Substitutions in a nanobody against an Ideonella PilZ domain-containing protein

The target was a PilZ domain-containing protein from Ideonella: MFAASFNNRRILKSVATVTIGEQSVEVHALEVDPSGIALIATFNPPVGTEMEVAFALVRAGRPAVALRLRTRVTHAILSRTYNGFRLNCSFIDPDPASLRALQQFMH

The starting nanobody, numbered sequentially along the chain like the target, was: QVQLQESGGGLVQAGGSLRLSCAASGRTSSILVMGWFRQAPGKEREFVATILGPGDKTYYTDSVKGRFTISRDNAKNTVYLQMNSLKPDDTAVYYCAAETGSINNIYNPDEYAYWGQGTQVTVSS

All structures and effects described here came from computational predictions, and none was confirmed by experiment.

The first design made Y59→K + T100→S in the starting nanobody, which served as the parent, and predicted affinity fell. In CDR2, Y59 had rested against target A64, whereas lysine only grazed target V58. In CDR3, serine kept the backbone hydrogen bond from position 100 to target R68. The lost ring contact was the likelier cause, although the substitutions were not separated.

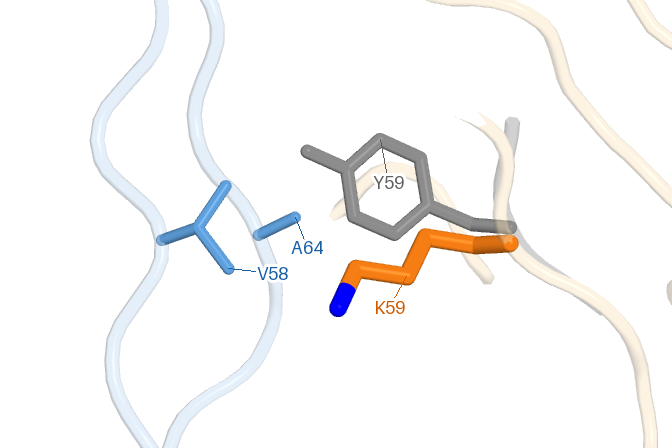
Binder Y59→K is shown with target V58 and A64, with the old side chain in gray, the new one in orange and target residues in blue. Throughout, dashed lines are the polar contacts of just the one model drawn; only those that persist from model to model count as bonds in the text.

Y59→R alone also reduced predicted binding. Arginine only brushed target V58 and A64, and a new contact between binder P54 and target V15 did not compensate. A flat ring probably suited this small nonpolar patch better than a flexible, charged chain.

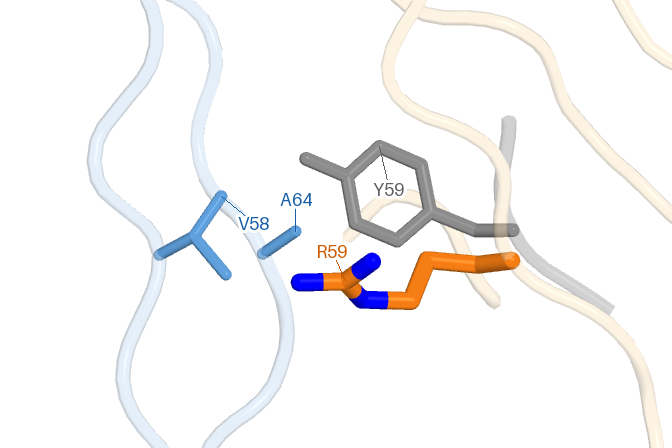
Binder Y59→R is shown with target V58 and A64.

With N105→D in CDR3, predicted binding was essentially unchanged, and the parent was kept. Aspartate lay against target P63 just as the similarly shaped asparagine had, suggesting that this contact tolerated a negative charge without benefiting from it.

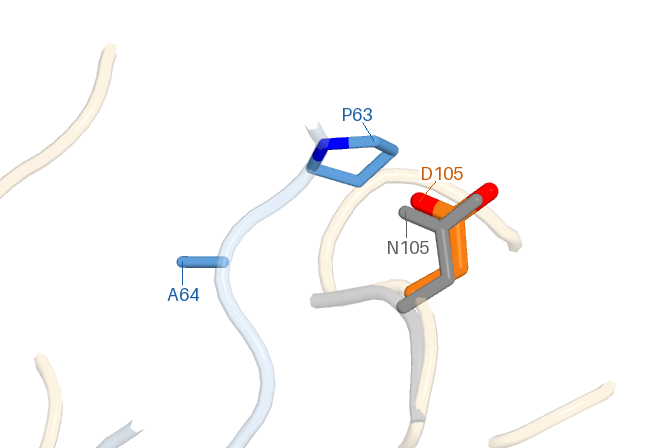
Binder N105→D is shown with target P63 and A64.

S30→Y + L32→K, both in CDR1, made predicted affinity fall sharply. In the parent, S30 formed a backbone hydrogen bond to target R68, and L32 sat against target A66. The variant could not be placed reliably on the target, so its contacts were unknown. Either the added bulk at position 30 or a charge at the nonpolar position 32 could have been responsible.

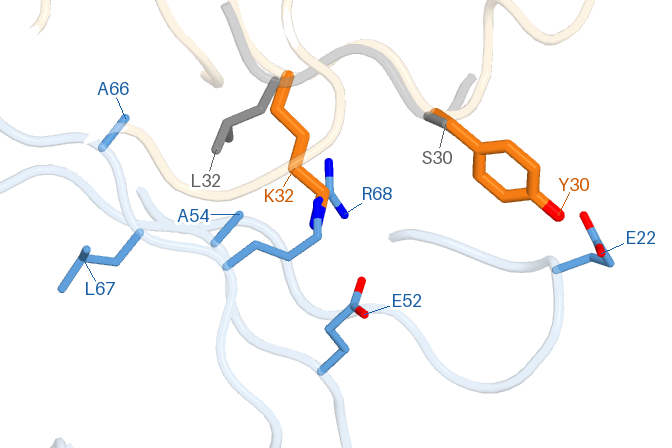
Binder S30→Y + L32→K is overlaid on the parent's pose, with target residues including A54, A66, L67 and R68.

G53→P + S102→R greatly reduced predicted binding. G53 in CDR2 had no consistent target contact, but S102 in CDR3 nestled against target L67 and hydrogen-bonded to the backbone of target R68. No dependable arrangement emerged for the variant. Arginine may have been too large for the serine's site, or proline may have distorted CDR2.

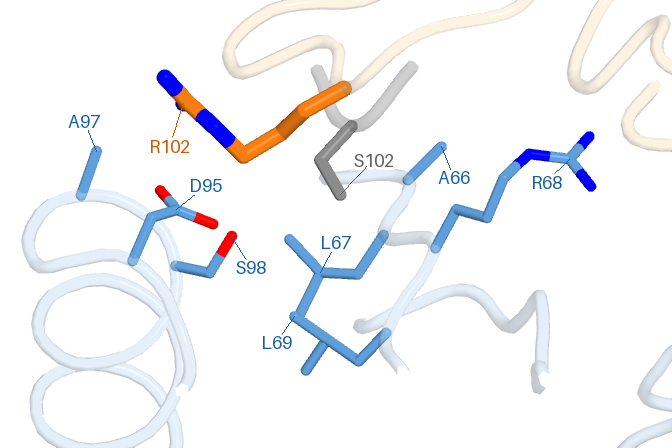
Binder S102→R is shown with target residues including A66, L67, R68 and D95.

With I31→F + P54→I, predicted affinity rose, and this design became the parent. Position 31 in CDR1 made only glancing contact with target R68 before and after. In CDR2, proline had met target A16 and A54, while isoleucine met target A54 and F55. A branched hydrophobic side chain plausibly fitted these nonpolar strand residues better, but neither substitution was tested alone.

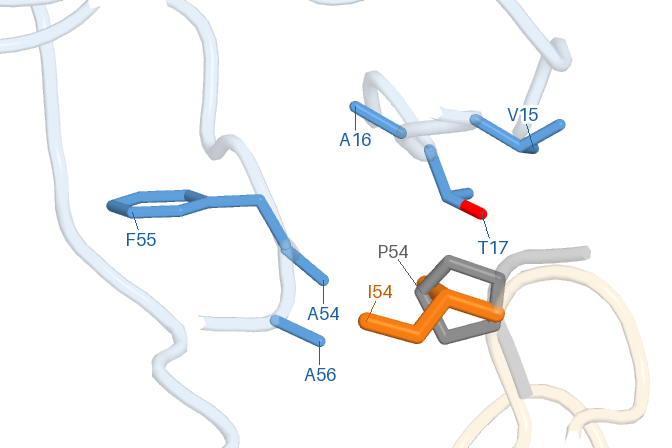
Binder P54→I is shown with target V15, A16, T17, A54, F55 and A56.

G55→E + S102→A lowered predicted affinity far below that of the new parent. G55 in CDR2 had lightly touched target V15 and E26, and S102 had engaged target L67 and R68. The variant's placement was uncertain. Alanine lacks serine's hydrogen-bonding hydroxyl, and glutamate might have been repelled by target E26, so either change could have done the damage.

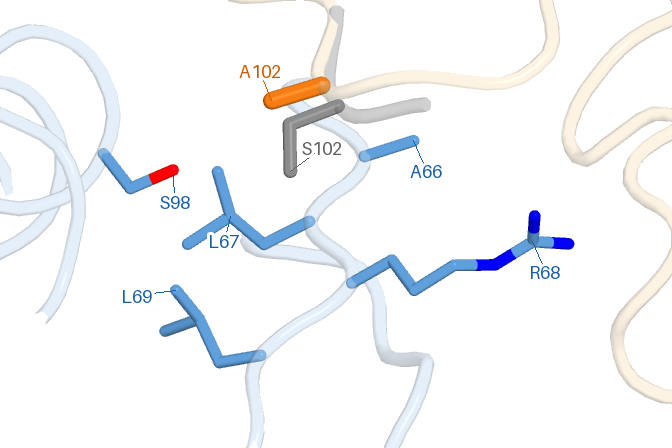
Binder S102→A is shown with target A66, L67, R68, L69 and S98.

The CDR1 pair L32→W + V33→M also reduced predicted binding severely. In this parent, L32 lay across target A66, L67 and R68, while V33 just reached target A66. The variant gave no trustworthy complex. Both replacements were larger and may have crowded a closely fitting surface.

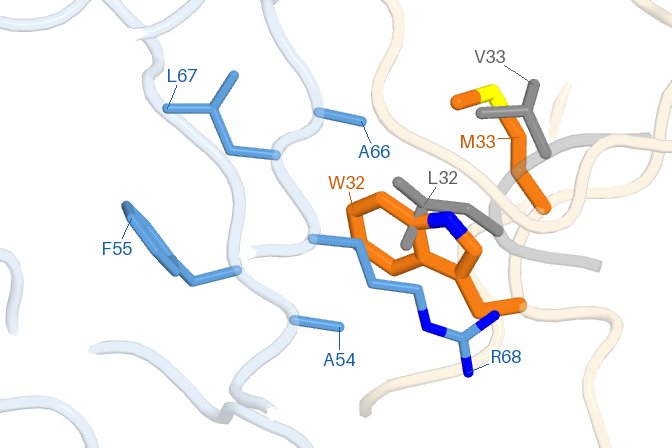
Binder L32→W + V33→M is shown with target A54, F55, A66, L67 and R68.

After S30→T + L52→F, predicted affinity fell. Threonine preserved the backbone hydrogen bond to target R68. In CDR2, phenylalanine pressed against target A56 and A66, which leucine had only skimmed, and binder Y59 gained contact with target V58. These contacts did not explain the loss, a reminder that a fuller interface need not be a more favorable one.

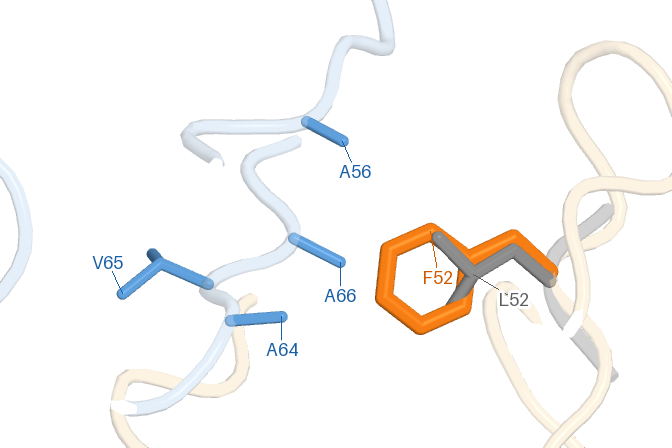
Binder L52→F is shown with target A56, A64, V65 and A66.

L52→R on its own caused a large drop in predicted affinity. Leucine's light contacts with target A56 and A66 gave way to a complex too uncertain to interpret. Those alanines offered nothing to pair with a charge, so a long, charged side chain was probably hard to accommodate beside them.

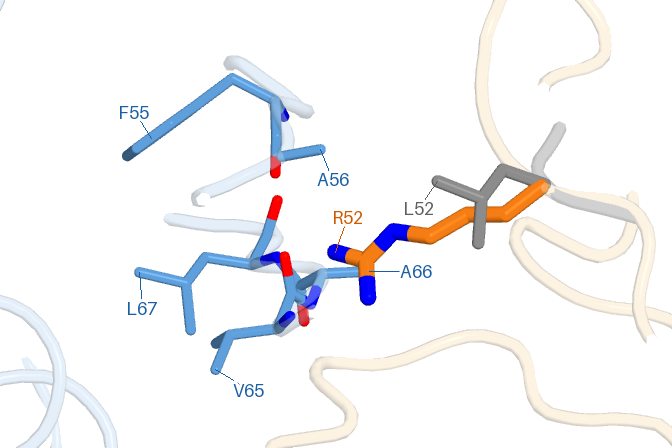
Binder L52→R is overlaid on the parent's pose, with target F55, A56, V65, A66 and L67.

The next design carried only L32→V, and predicted binding was greatly reduced. Leucine had spanned target A66, L67 and R68, while the valine variant had no reliable placement. Valine is also hydrophobic, but it is shorter and branches closer to the backbone. Together with the lysine and tryptophan designs, this suggested that the site depended on leucine's particular shape.

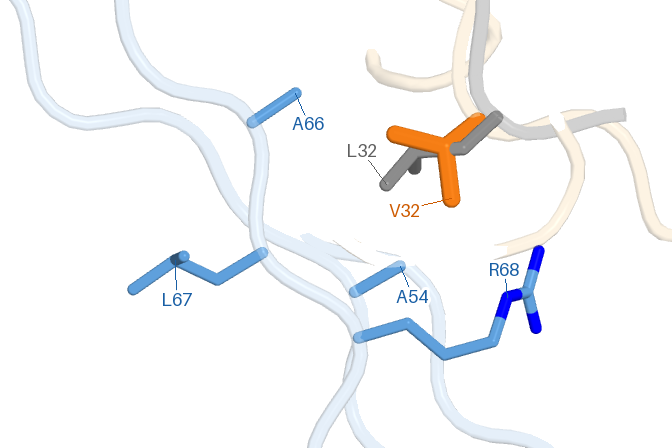
Binder L32→V is shown with target A54, A66, L67 and R68.

S30→T + G55→A left predicted affinity about level, and neither substitution was carried forward. The backbone hydrogen bond from position 30 to target R68 persisted, and alanine's methyl group firmed up glycine's faint contact with target V15. That small addition brought no evident net benefit.

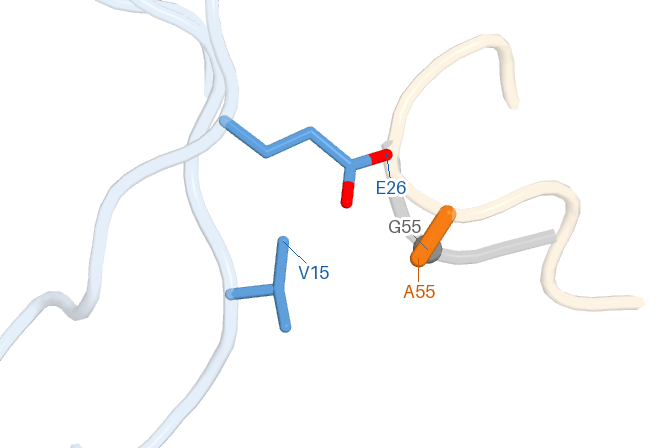
Binder G55→A is shown with target V15 and E26.

With S30→G + L52→V, predicted affinity fell steeply. Glycine kept the backbone hydrogen bond to target R68, while valine still grazed target A66 but no longer reached target A56. Such modest changes did not account for the size of the loss. A more flexible CDR1 or a gap at position 52 may have contributed.

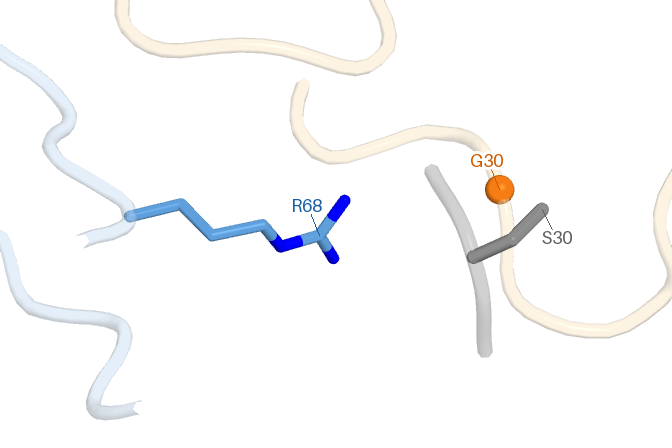
Binder S30→G is shown with target R68.

Y59→V reduced predicted binding. Tyrosine's contact with target A64 disappeared, and valine found no lasting partner. Since lysine and arginine had also lost most or all of that contact, the position appeared to need the ring's combination of reach and broad nonpolar surface.

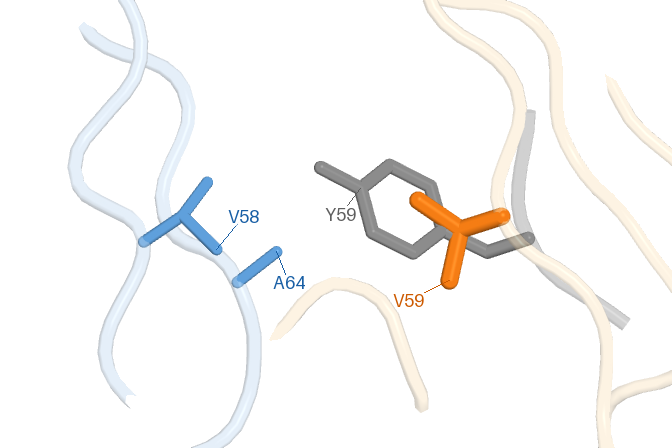
Binder Y59→V is shown with target V58 and A64.

N104→Y in CDR3 improved predicted binding, and the design became the parent. Asparagine had made only marginal contact with target A64, V65, L67, A97 and A101. Tyrosine settled against L67 on the target's strand and A97, S98 and A101 on its helix, and hydrogen-bonded to target D95 and S98. The gain belonged to this single substitution, probably because the ring filled space between strand and helix while its hydroxyl could reach polar partners.

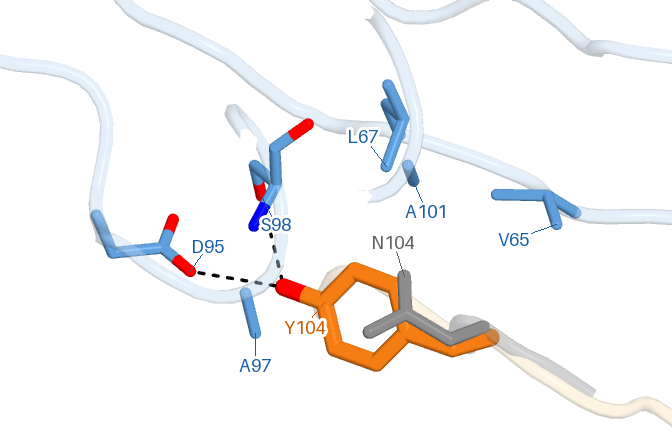
Binder N104→Y is shown with target V65, L67, D95, A97, S98 and A101.

S30→A + L52→E, made on that parent, sharply lowered predicted affinity. Position 30 lost its backbone hydrogen bond and kept only slight contact with target R68. Glutamate skimmed target A56 as leucine had, but binder I54 lost its contacts with target F55 and A56. A charge beside this nonpolar patch may have unsettled CDR2, though its effect could not be separated from that of the lost hydrogen bond.

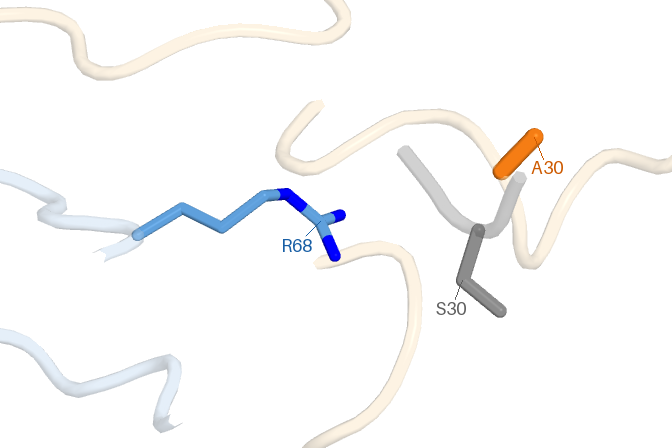
Binder S30→A is shown with target R68.

With I103→V + Y107→E in CDR3, predicted affinity rose, and both substitutions were kept. Valine gave up isoleucine's close packing against target A66 but retained the hydrogen bond between the two backbones. Glutamate leaned on target P63 as tyrosine had. The contacts did not explain the gain, although they suggested that neither larger side chain was essential.

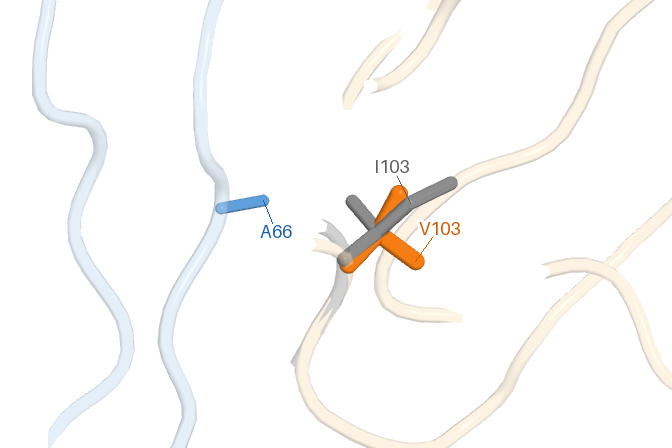
Binder I103→V is shown with target A66.

The best design overall carried I31→F + P54→I + I103→V + N104→Y + Y107→E. Its predicted binding was greatly improved over the start, and its interface was modelled with confidence.

Its sequence was: QVQLQESGGGLVQAGGSLRLSCAASGRTSSFLVMGWFRQAPGKEREFVATILGIGDKTYYTDSVKGRFTISRDNAKNTVYLQMNSLKPDDTAVYYCAAETGSVYNIENPDEYAYWGQGTQVTVSS

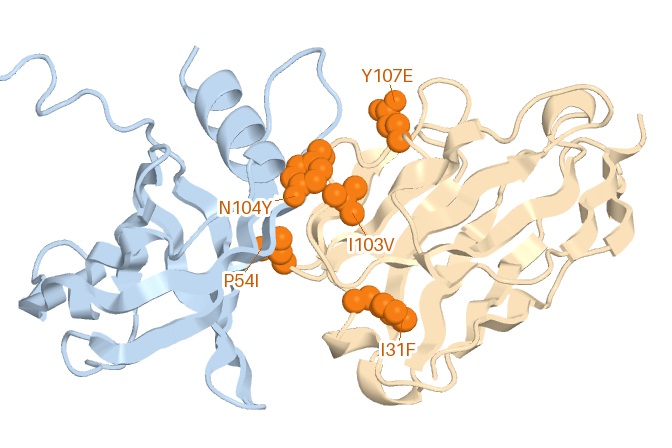
The whole final complex is shown with the target in pale blue, the binder in pale orange and the side chains that differ from the start as orange spheres.

Taken together, the predictions favored a binder that followed the target's P63 to R68 segment with hydrogen bonds involving the backbone. Binder V103 and I106 paired with the backbones of target A66 and A64, respectively, while binder S30, T100 and S102 bonded to target R68. Around this core, they favored leucine at binder position 32 against target A66 to R68, tyrosine at 59 against target A64, and tyrosine at 104 between target L67 and the nearby helix. Isoleucine at 54, introduced together with F31, covered the nonpolar patch of target V15, A16, A54 and F55. Leucine remained the preferred residue at binder position 52 despite its light contacts, as did the small, polar serine at 102, though that position was only changed in pairs.

The predictions tolerated negative charge at binder positions 105 and 107, beside target P63. They disfavored designs that placed a charge at binder positions 32, 52 or 59, made either leucine larger or smaller, removed the ring at 59, or replaced the serine at 102.